Nanobody designs against a Vibrio cholerae response regulator

Target sequence: MKIMIVEDDRIQATSLKLKLRQLGLDDVILAENGFAALELCNKVGIDLMFCDIRMRQFDGISFFTKIT

Starting nanobody (VHH): DVQLVESGGGLVQPGGSLRLSCAASGRTYDLYTMGWFRQAPGKEREFVVAINYRGRKDDAVSLEGRFTISRDNAKNTVYLQINSLRPEDTAVYYCASDDYIGSAAYLYREFVDYWGQGTLVTVSS

Predicted structure:
């Protein structure tokens, strides 16, 4: 399963990646912004995407939003 | 997984030039930011130069433009051209990559996902 994280804060992106790794989800790609994310989607099949939520957000909300 | 293999290190005289190669294998190589670090004896591994997936390049200011990176996606290889070599350039040179795709052509040592085994460059008179 290929997962993409879209997050402009590298520390937050890396933190989420490490949390996913702890759950056994190792195939993770990070994108700084929507432009980078679109270029990646045109080149690689992405099964799941976590998008930056600018308010205090639960990572699980972004996860469920993109699985469909 | 990505694997990185450096080559091209060796002994050179001051003022000489050297070209290092980093062959990459594995998934999505052409999407990653690739770059080079070096580690002199007794020092920490330091950033040298990087190139992002769009071909943007950036280097450490202290290196005065003597280090140039290039990328050949058809061969899955990045190159480091080192000119005007000085004794202080003596170090093990590491190819590096991370999976953070963005506009900047820079690698933070703490966030590098993939390291090569290193190739030694020795500059001596």

The target is a response regulator transcription factor from Vibrio cholerae, possibly a single domain of it. The site centres on the strand carrying target I29 and L30, with acidic loop residues D27 and E32 at either end. One neighbouring helix presents R10 and K17, and another presents F35, A36, E39 and L40. The binder's CDR3 pairs backbone to backbone with target L30 and E32, while CDR1 and CDR2 reach the second helix.

Numbering is sequential along each chain and follows no antibody scheme. All structures and outcomes here are computed, so each verdict reflects a predicted interface score and not a measured affinity. Mutations are always in the binder, and the parent is the best design so far.

Y53K/F111H scores below the starting nanobody and cannot be placed reliably on the target. Binder Y53 loses the side chain that hydrogen-bonds to target E39, and F111 the ring that rests on target R10, I11 and T14. Either change could be responsible.

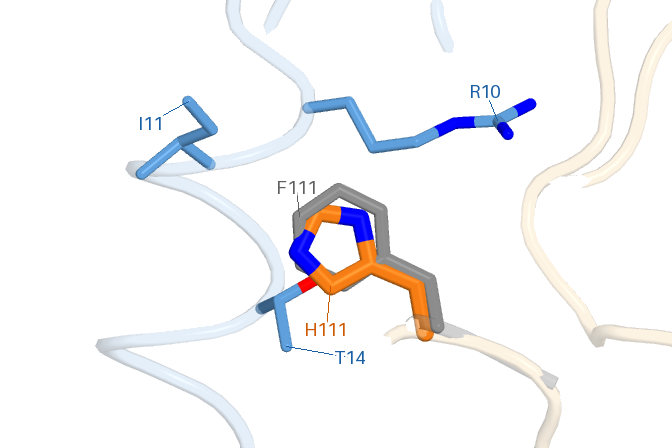
F111H beside target R10, I11 and T14, with the old side chain gray, the new one orange and target residues blue. Only one of the repeated predictions is pictured each time, with dashes for its possible hydrogen bonds; a bond that most other predictions lack is treated as absent in the text.

D98E/S103D/F111Y scores level with the parent and is not kept. Binder E98 preserves the salt bridge to target R10, but D103 puts an acid beside target E32, and Y111 only grazes the helix. The score tolerates these apparent drawbacks.

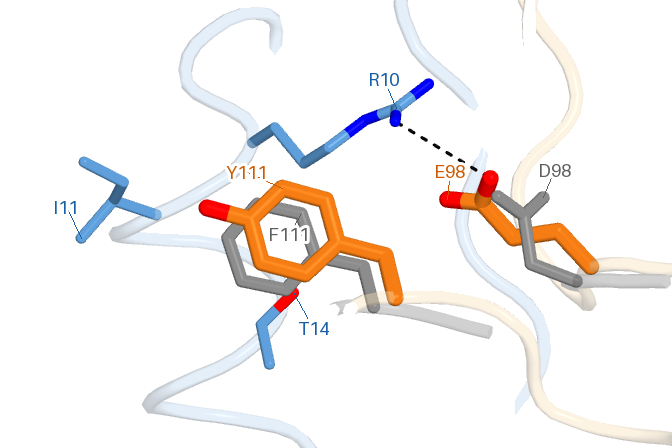
F111Y and D98E with target R10, I11 and T14.

I101V/F111Y is predicted to be harmless but brings no gain, so the parent stays. Binder V101 keeps the backbone hydrogen bonds to target L30 and E32 and the contact with L40. Y111 again makes little contact, suggesting that phenylalanine's packing here contributes little.

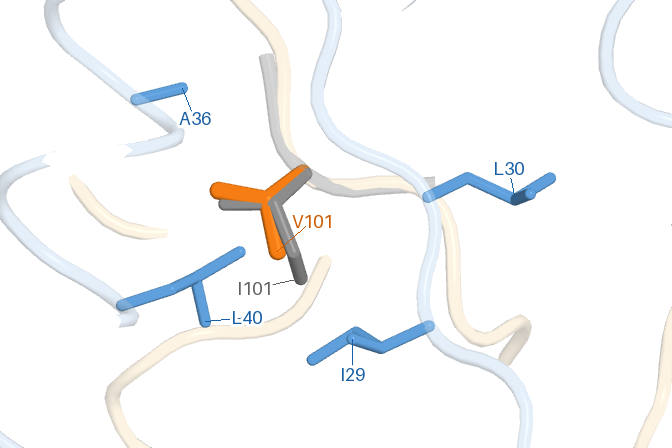
I101V among target I29, L30, A36 and L40.

T28D/G102R/F111E gives a large predicted gain and becomes the parent. Binder residue 28 trades contact with target V44 for I29 and a salt bridge to K2. R102 forms a salt bridge with target E32, which glycine hardly reaches, and E111 replaces aromatic packing with a salt bridge and backbone hydrogen bond to target R10. Charge complementarity is the likely reason, though no mutation can be credited alone.

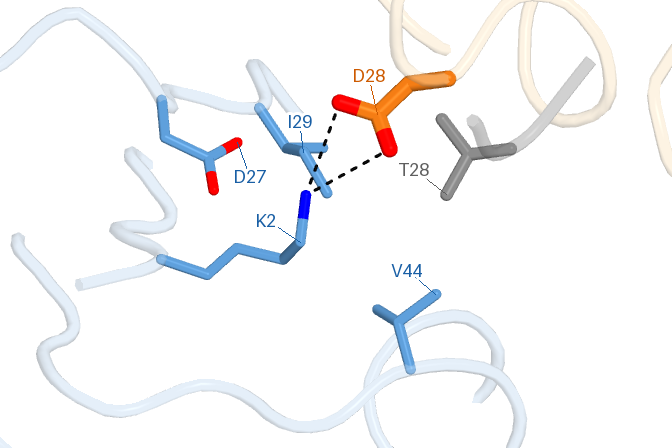
T28D with target K2, D27, I29 and V44.

L31K/R54Y/Y114F scores far below the parent. Binder K31 largely gives up leucine's contact with target V44, and Y54 exchanges a salt bridge to target E39 for hydrogen bonds to the helix backbone. Binder R27 also loses its bridge to target D27. Position 114 has no steady contact either way, so the other mutations are likelier causes.

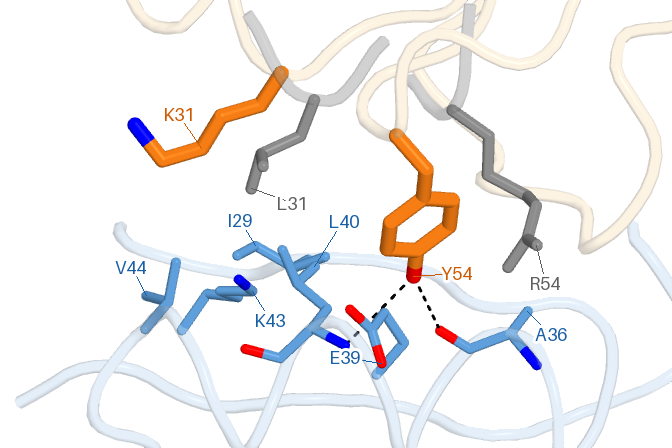
R54Y and L31K with target I29, A36, E39, L40, K43 and V44.

With Y100V/I101K, predicted affinity is much lower, and no dependable pose emerges. In the parent, Y100 lies against target R10, A13, L30 and E32 and hydrogen-bonds to the backbone of E7 and D8. Valine lacks that reach and the hydroxyl, while lysine would bring charge to where I101 meets target L40.

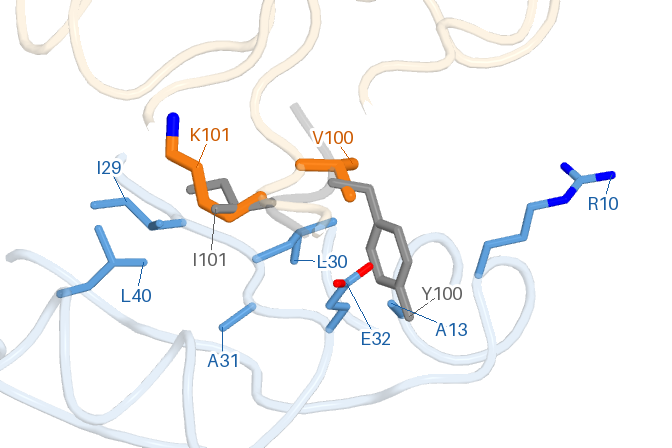
Y100V and I101K with target R10, A13, I29 to E32, and L40.

Y53F/D98T leaves the score about unchanged and is set aside. Binder F53 loses the hydrogen bond to target E39 but still lies along that helix, and T98 gives up the salt bridge to target R10. Both polar contacts appear dispensable in this parent.

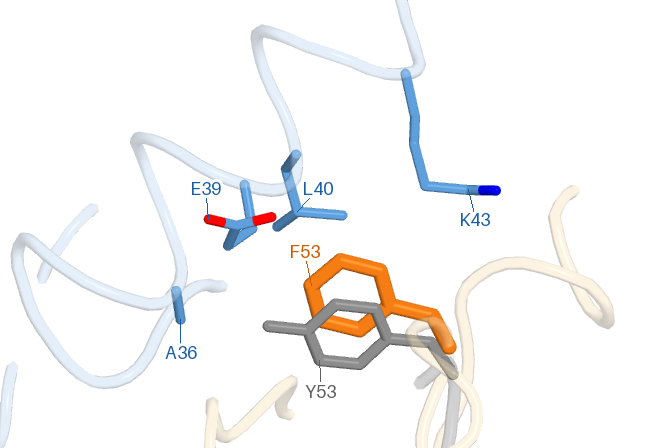
Y53F with target A36, E39, L40 and K43.

R27H/Y100R/I101H is far inferior by the score, and its placement is uncertain. It removes the arginine that bridges to target D26 and D27, and makes the hydrophobic CDR3 pair polar. Any of these changes could matter.

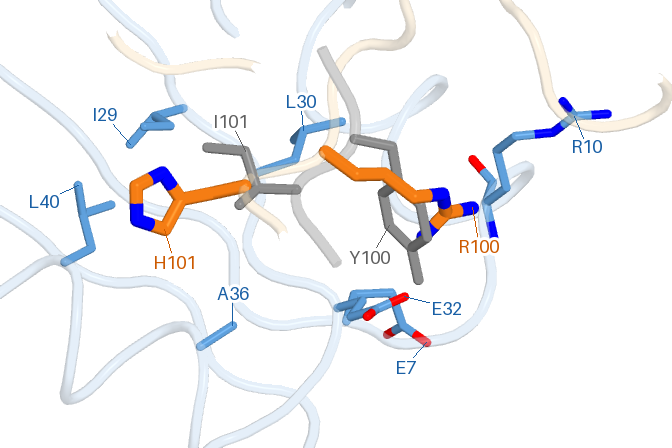
Y100R and I101H with target E7, R10, I29, L30, E32, A36 and L40.

L31I/S103P scores above the parent and is carried forward. Binder I31 contacts target I29 and L40 in place of V44, and P103 settles against target N33, F35 and A36, which serine only brushes. Better packing, perhaps with a stiffer loop, seems to outweigh the loss of CDR1 salt bridges to target K2 and D27.

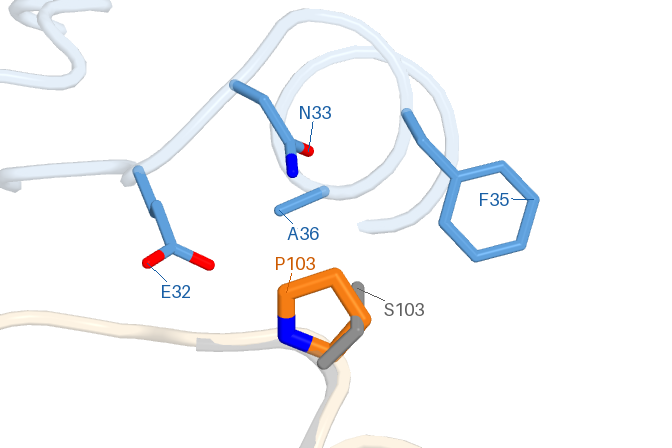
S103P with target E32, N33, F35 and A36.

I101R/P103V brings a large predicted loss, with no trustworthy model of the complex. Arginine probably fits poorly where isoleucine meets target L40, and valine lacks the backbone constraint that proline supplies beside target N33.

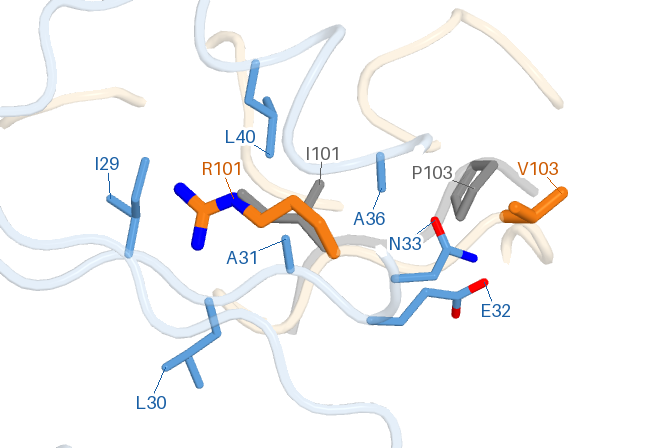
I101R and P103V with target I29 to N33, A36 and L40.

P103D/E111Y is predicted to be harmful. Binder D103 hydrogen-bonds to target N33 but sacrifices proline's packing and sits near the like charge of E32. Y111 still touches target R10 but cannot form a salt bridge, and binder R102 loses its bridge to target E32. Both new residues were tolerated earlier, so the cost may lie in what they now replace.

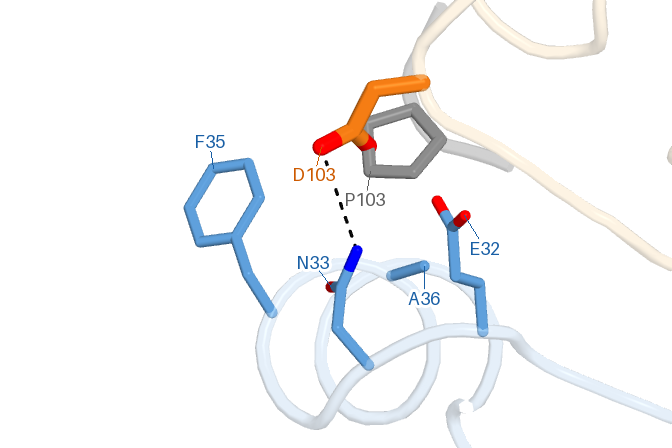
P103D with target E32, N33, F35 and A36.

Y53F/Y100D scores far below the parent and has no reliable pose. Since Y53F was tolerated earlier, suspicion falls on Y100D, which swaps a ring spanning target R10, L30 and E32 for a short acid near several target carboxylates.

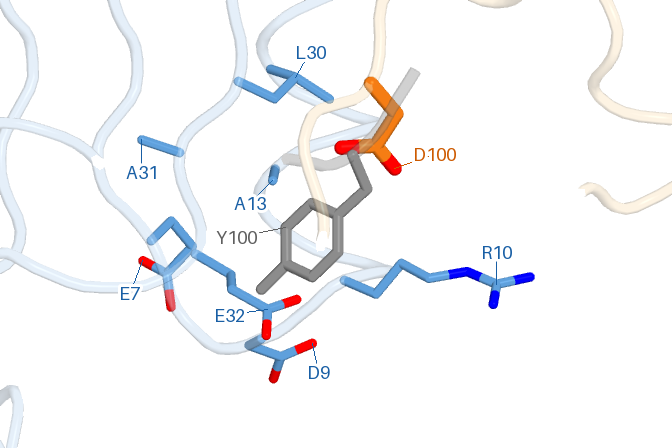
Y100D with target E7, D9, R10, A13, L30, A31 and E32.

D99A/R102K is neutral by the score and is not adopted. Salt bridges to target K17 and E32 disappear, although binder K102 still lies against E32. The CDR1 bridges to target K2 and D27 return, which may compensate.

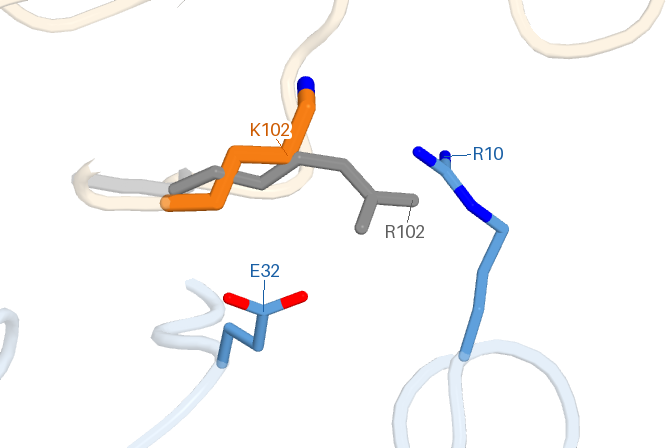
R102K with target R10 and E32.

For I31S/E111D, predicted affinity is much lower and the binding geometry is unresolved. Serine removes the hydrophobic bulk facing target I29 and L40, while aspartate keeps the charge but shortens the reach toward target R10. The two effects cannot be separated.

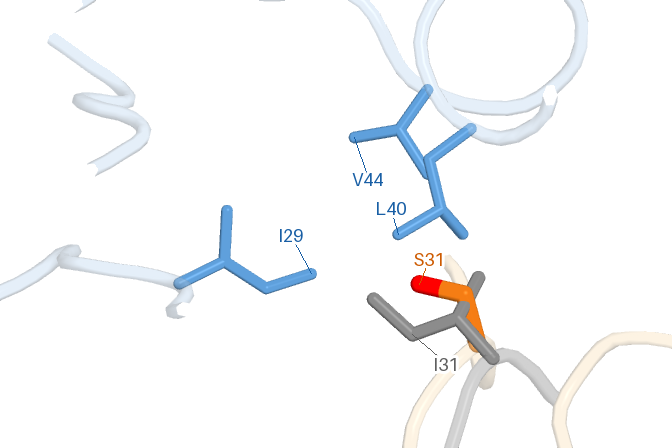
I31S with target I29, L40 and V44.

I31M/P103K is predicted to be very harmful, leaving no dependable pose. Long, flexible side chains replace compact ones that fit against target I29 and L40 and around A36, so lost shape complementarity is a plausible cause.

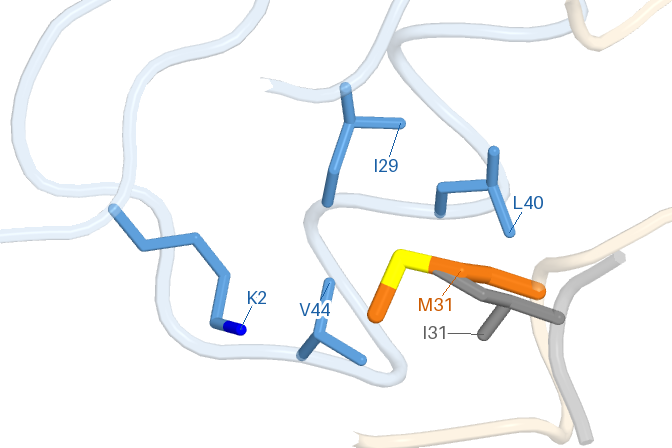
I31M with target K2, I29, L40 and V44.

Y53W/I101V is far inferior by the score and cannot be positioned with confidence. Tryptophan may be too bulky for tyrosine's place along target A36, E39 and L40. Valine was tolerated in the starting nanobody, but that need not hold in this parent.

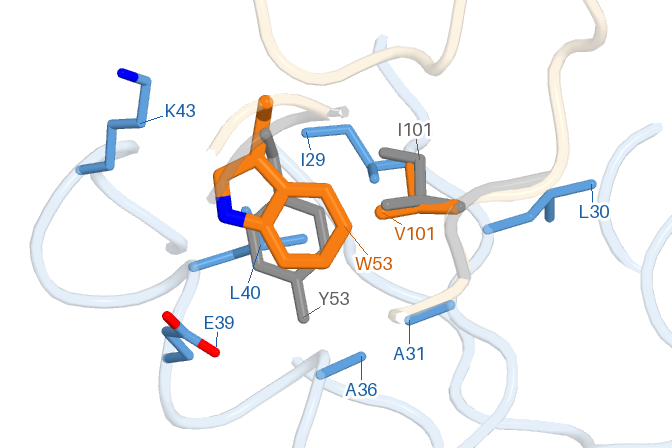
I101V and Y53W with target I29 to A31, A36, E39, L40 and K43.

Y32Q/Y106K is predicted to be helpful and becomes the parent. Binder Y32 only skims target V28 and I29, and Y106, Q32 and K106 make no steady contact. Elsewhere, salt bridges appear from binder D1 to target R21 and from binder R27 to target D26. The effect may be indirect, as contacts at the mutated positions do not explain it.

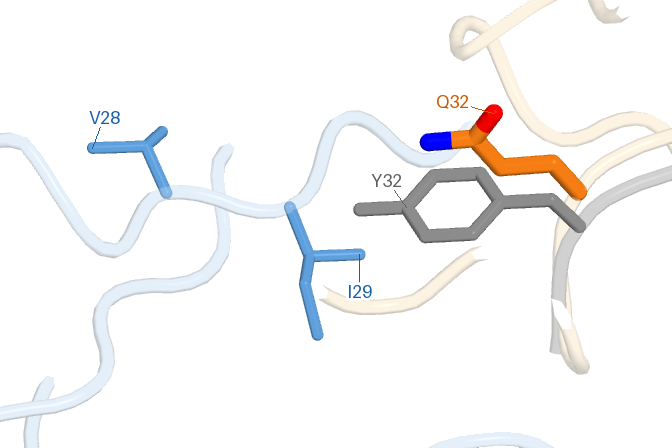
Y32Q with target V28 and I29.

D30S/I101V gives a large predicted loss and an uncertain pose. Binder D30 has no steady target contact but may support the CDR1 conformation, while valine trims the side chain facing target L40. The contacts do not settle which matters, though a second large loss involving I101V argues for caution.

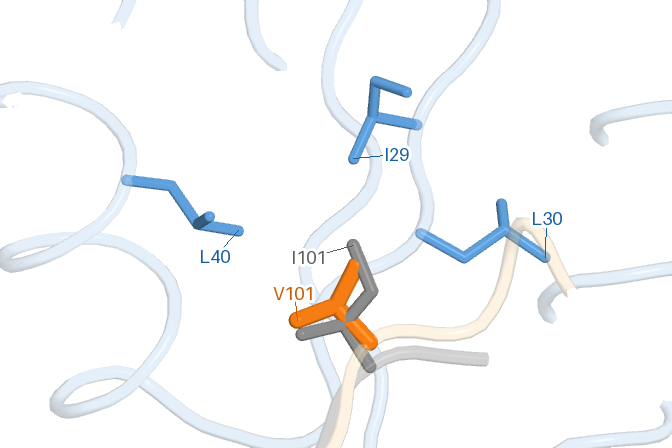
I101V with target I29, L30 and L40.

The best design carries T28D/L31I/Y32Q/G102R/S103P/Y106K/F111E. It scores far above the starting nanobody, and its interface is predicted with confidence.

Final sequence: DVQLVESGGGLVQPGGSLRLSCAASGRDYDIQTMGWFRQAPGKEREFVVAINYRGRKDDAVSLEGRFTISRDNAKNTVYLQINSLRPEDTAVYYCASDDYIRPAAKLYREEVDYWGQGTLVTVSS

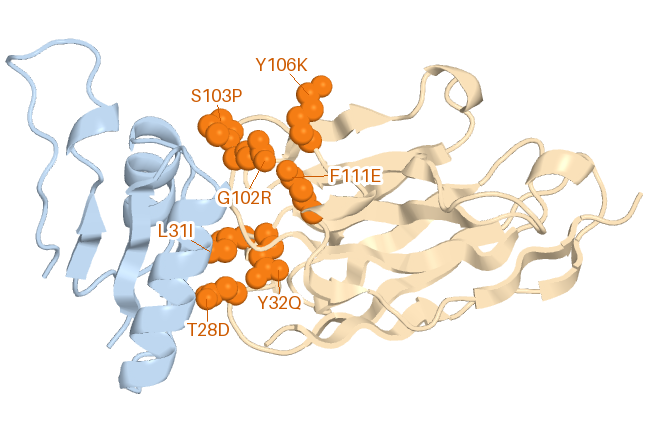
The final complex, with the target pale blue, the binder pale orange and side chains that differ from the start as orange spheres.

The predictions favor a binder anchored by Y100 and I101. The tyrosine packs between target R10 and L30 and hydrogen-bonds to the backbone of E7 and D8, while the isoleucine pairs with the backbone of target L30 and E32 and covers L40. Around this core they favor compact hydrophobic residues, I31 facing target I29 and L40 and P103 facing N33 and A36, with tyrosine or phenylalanine at binder position 53.

At the rim, the favored designs match the target's charges: binder D28 to K2, E111 to R10, R102 to E32, R27 to D26 and D27, and R54 to E39. The salt bridges from binder D98 and D99 appear more expendable, and Q32 and K106 are worth keeping together, though their role is unclear. The predictions argue against replacing Y100, putting charge at 101, giving up I31 or P103, and using lysine or tryptophan at 53. Each of these warnings rests on mutations made in combination.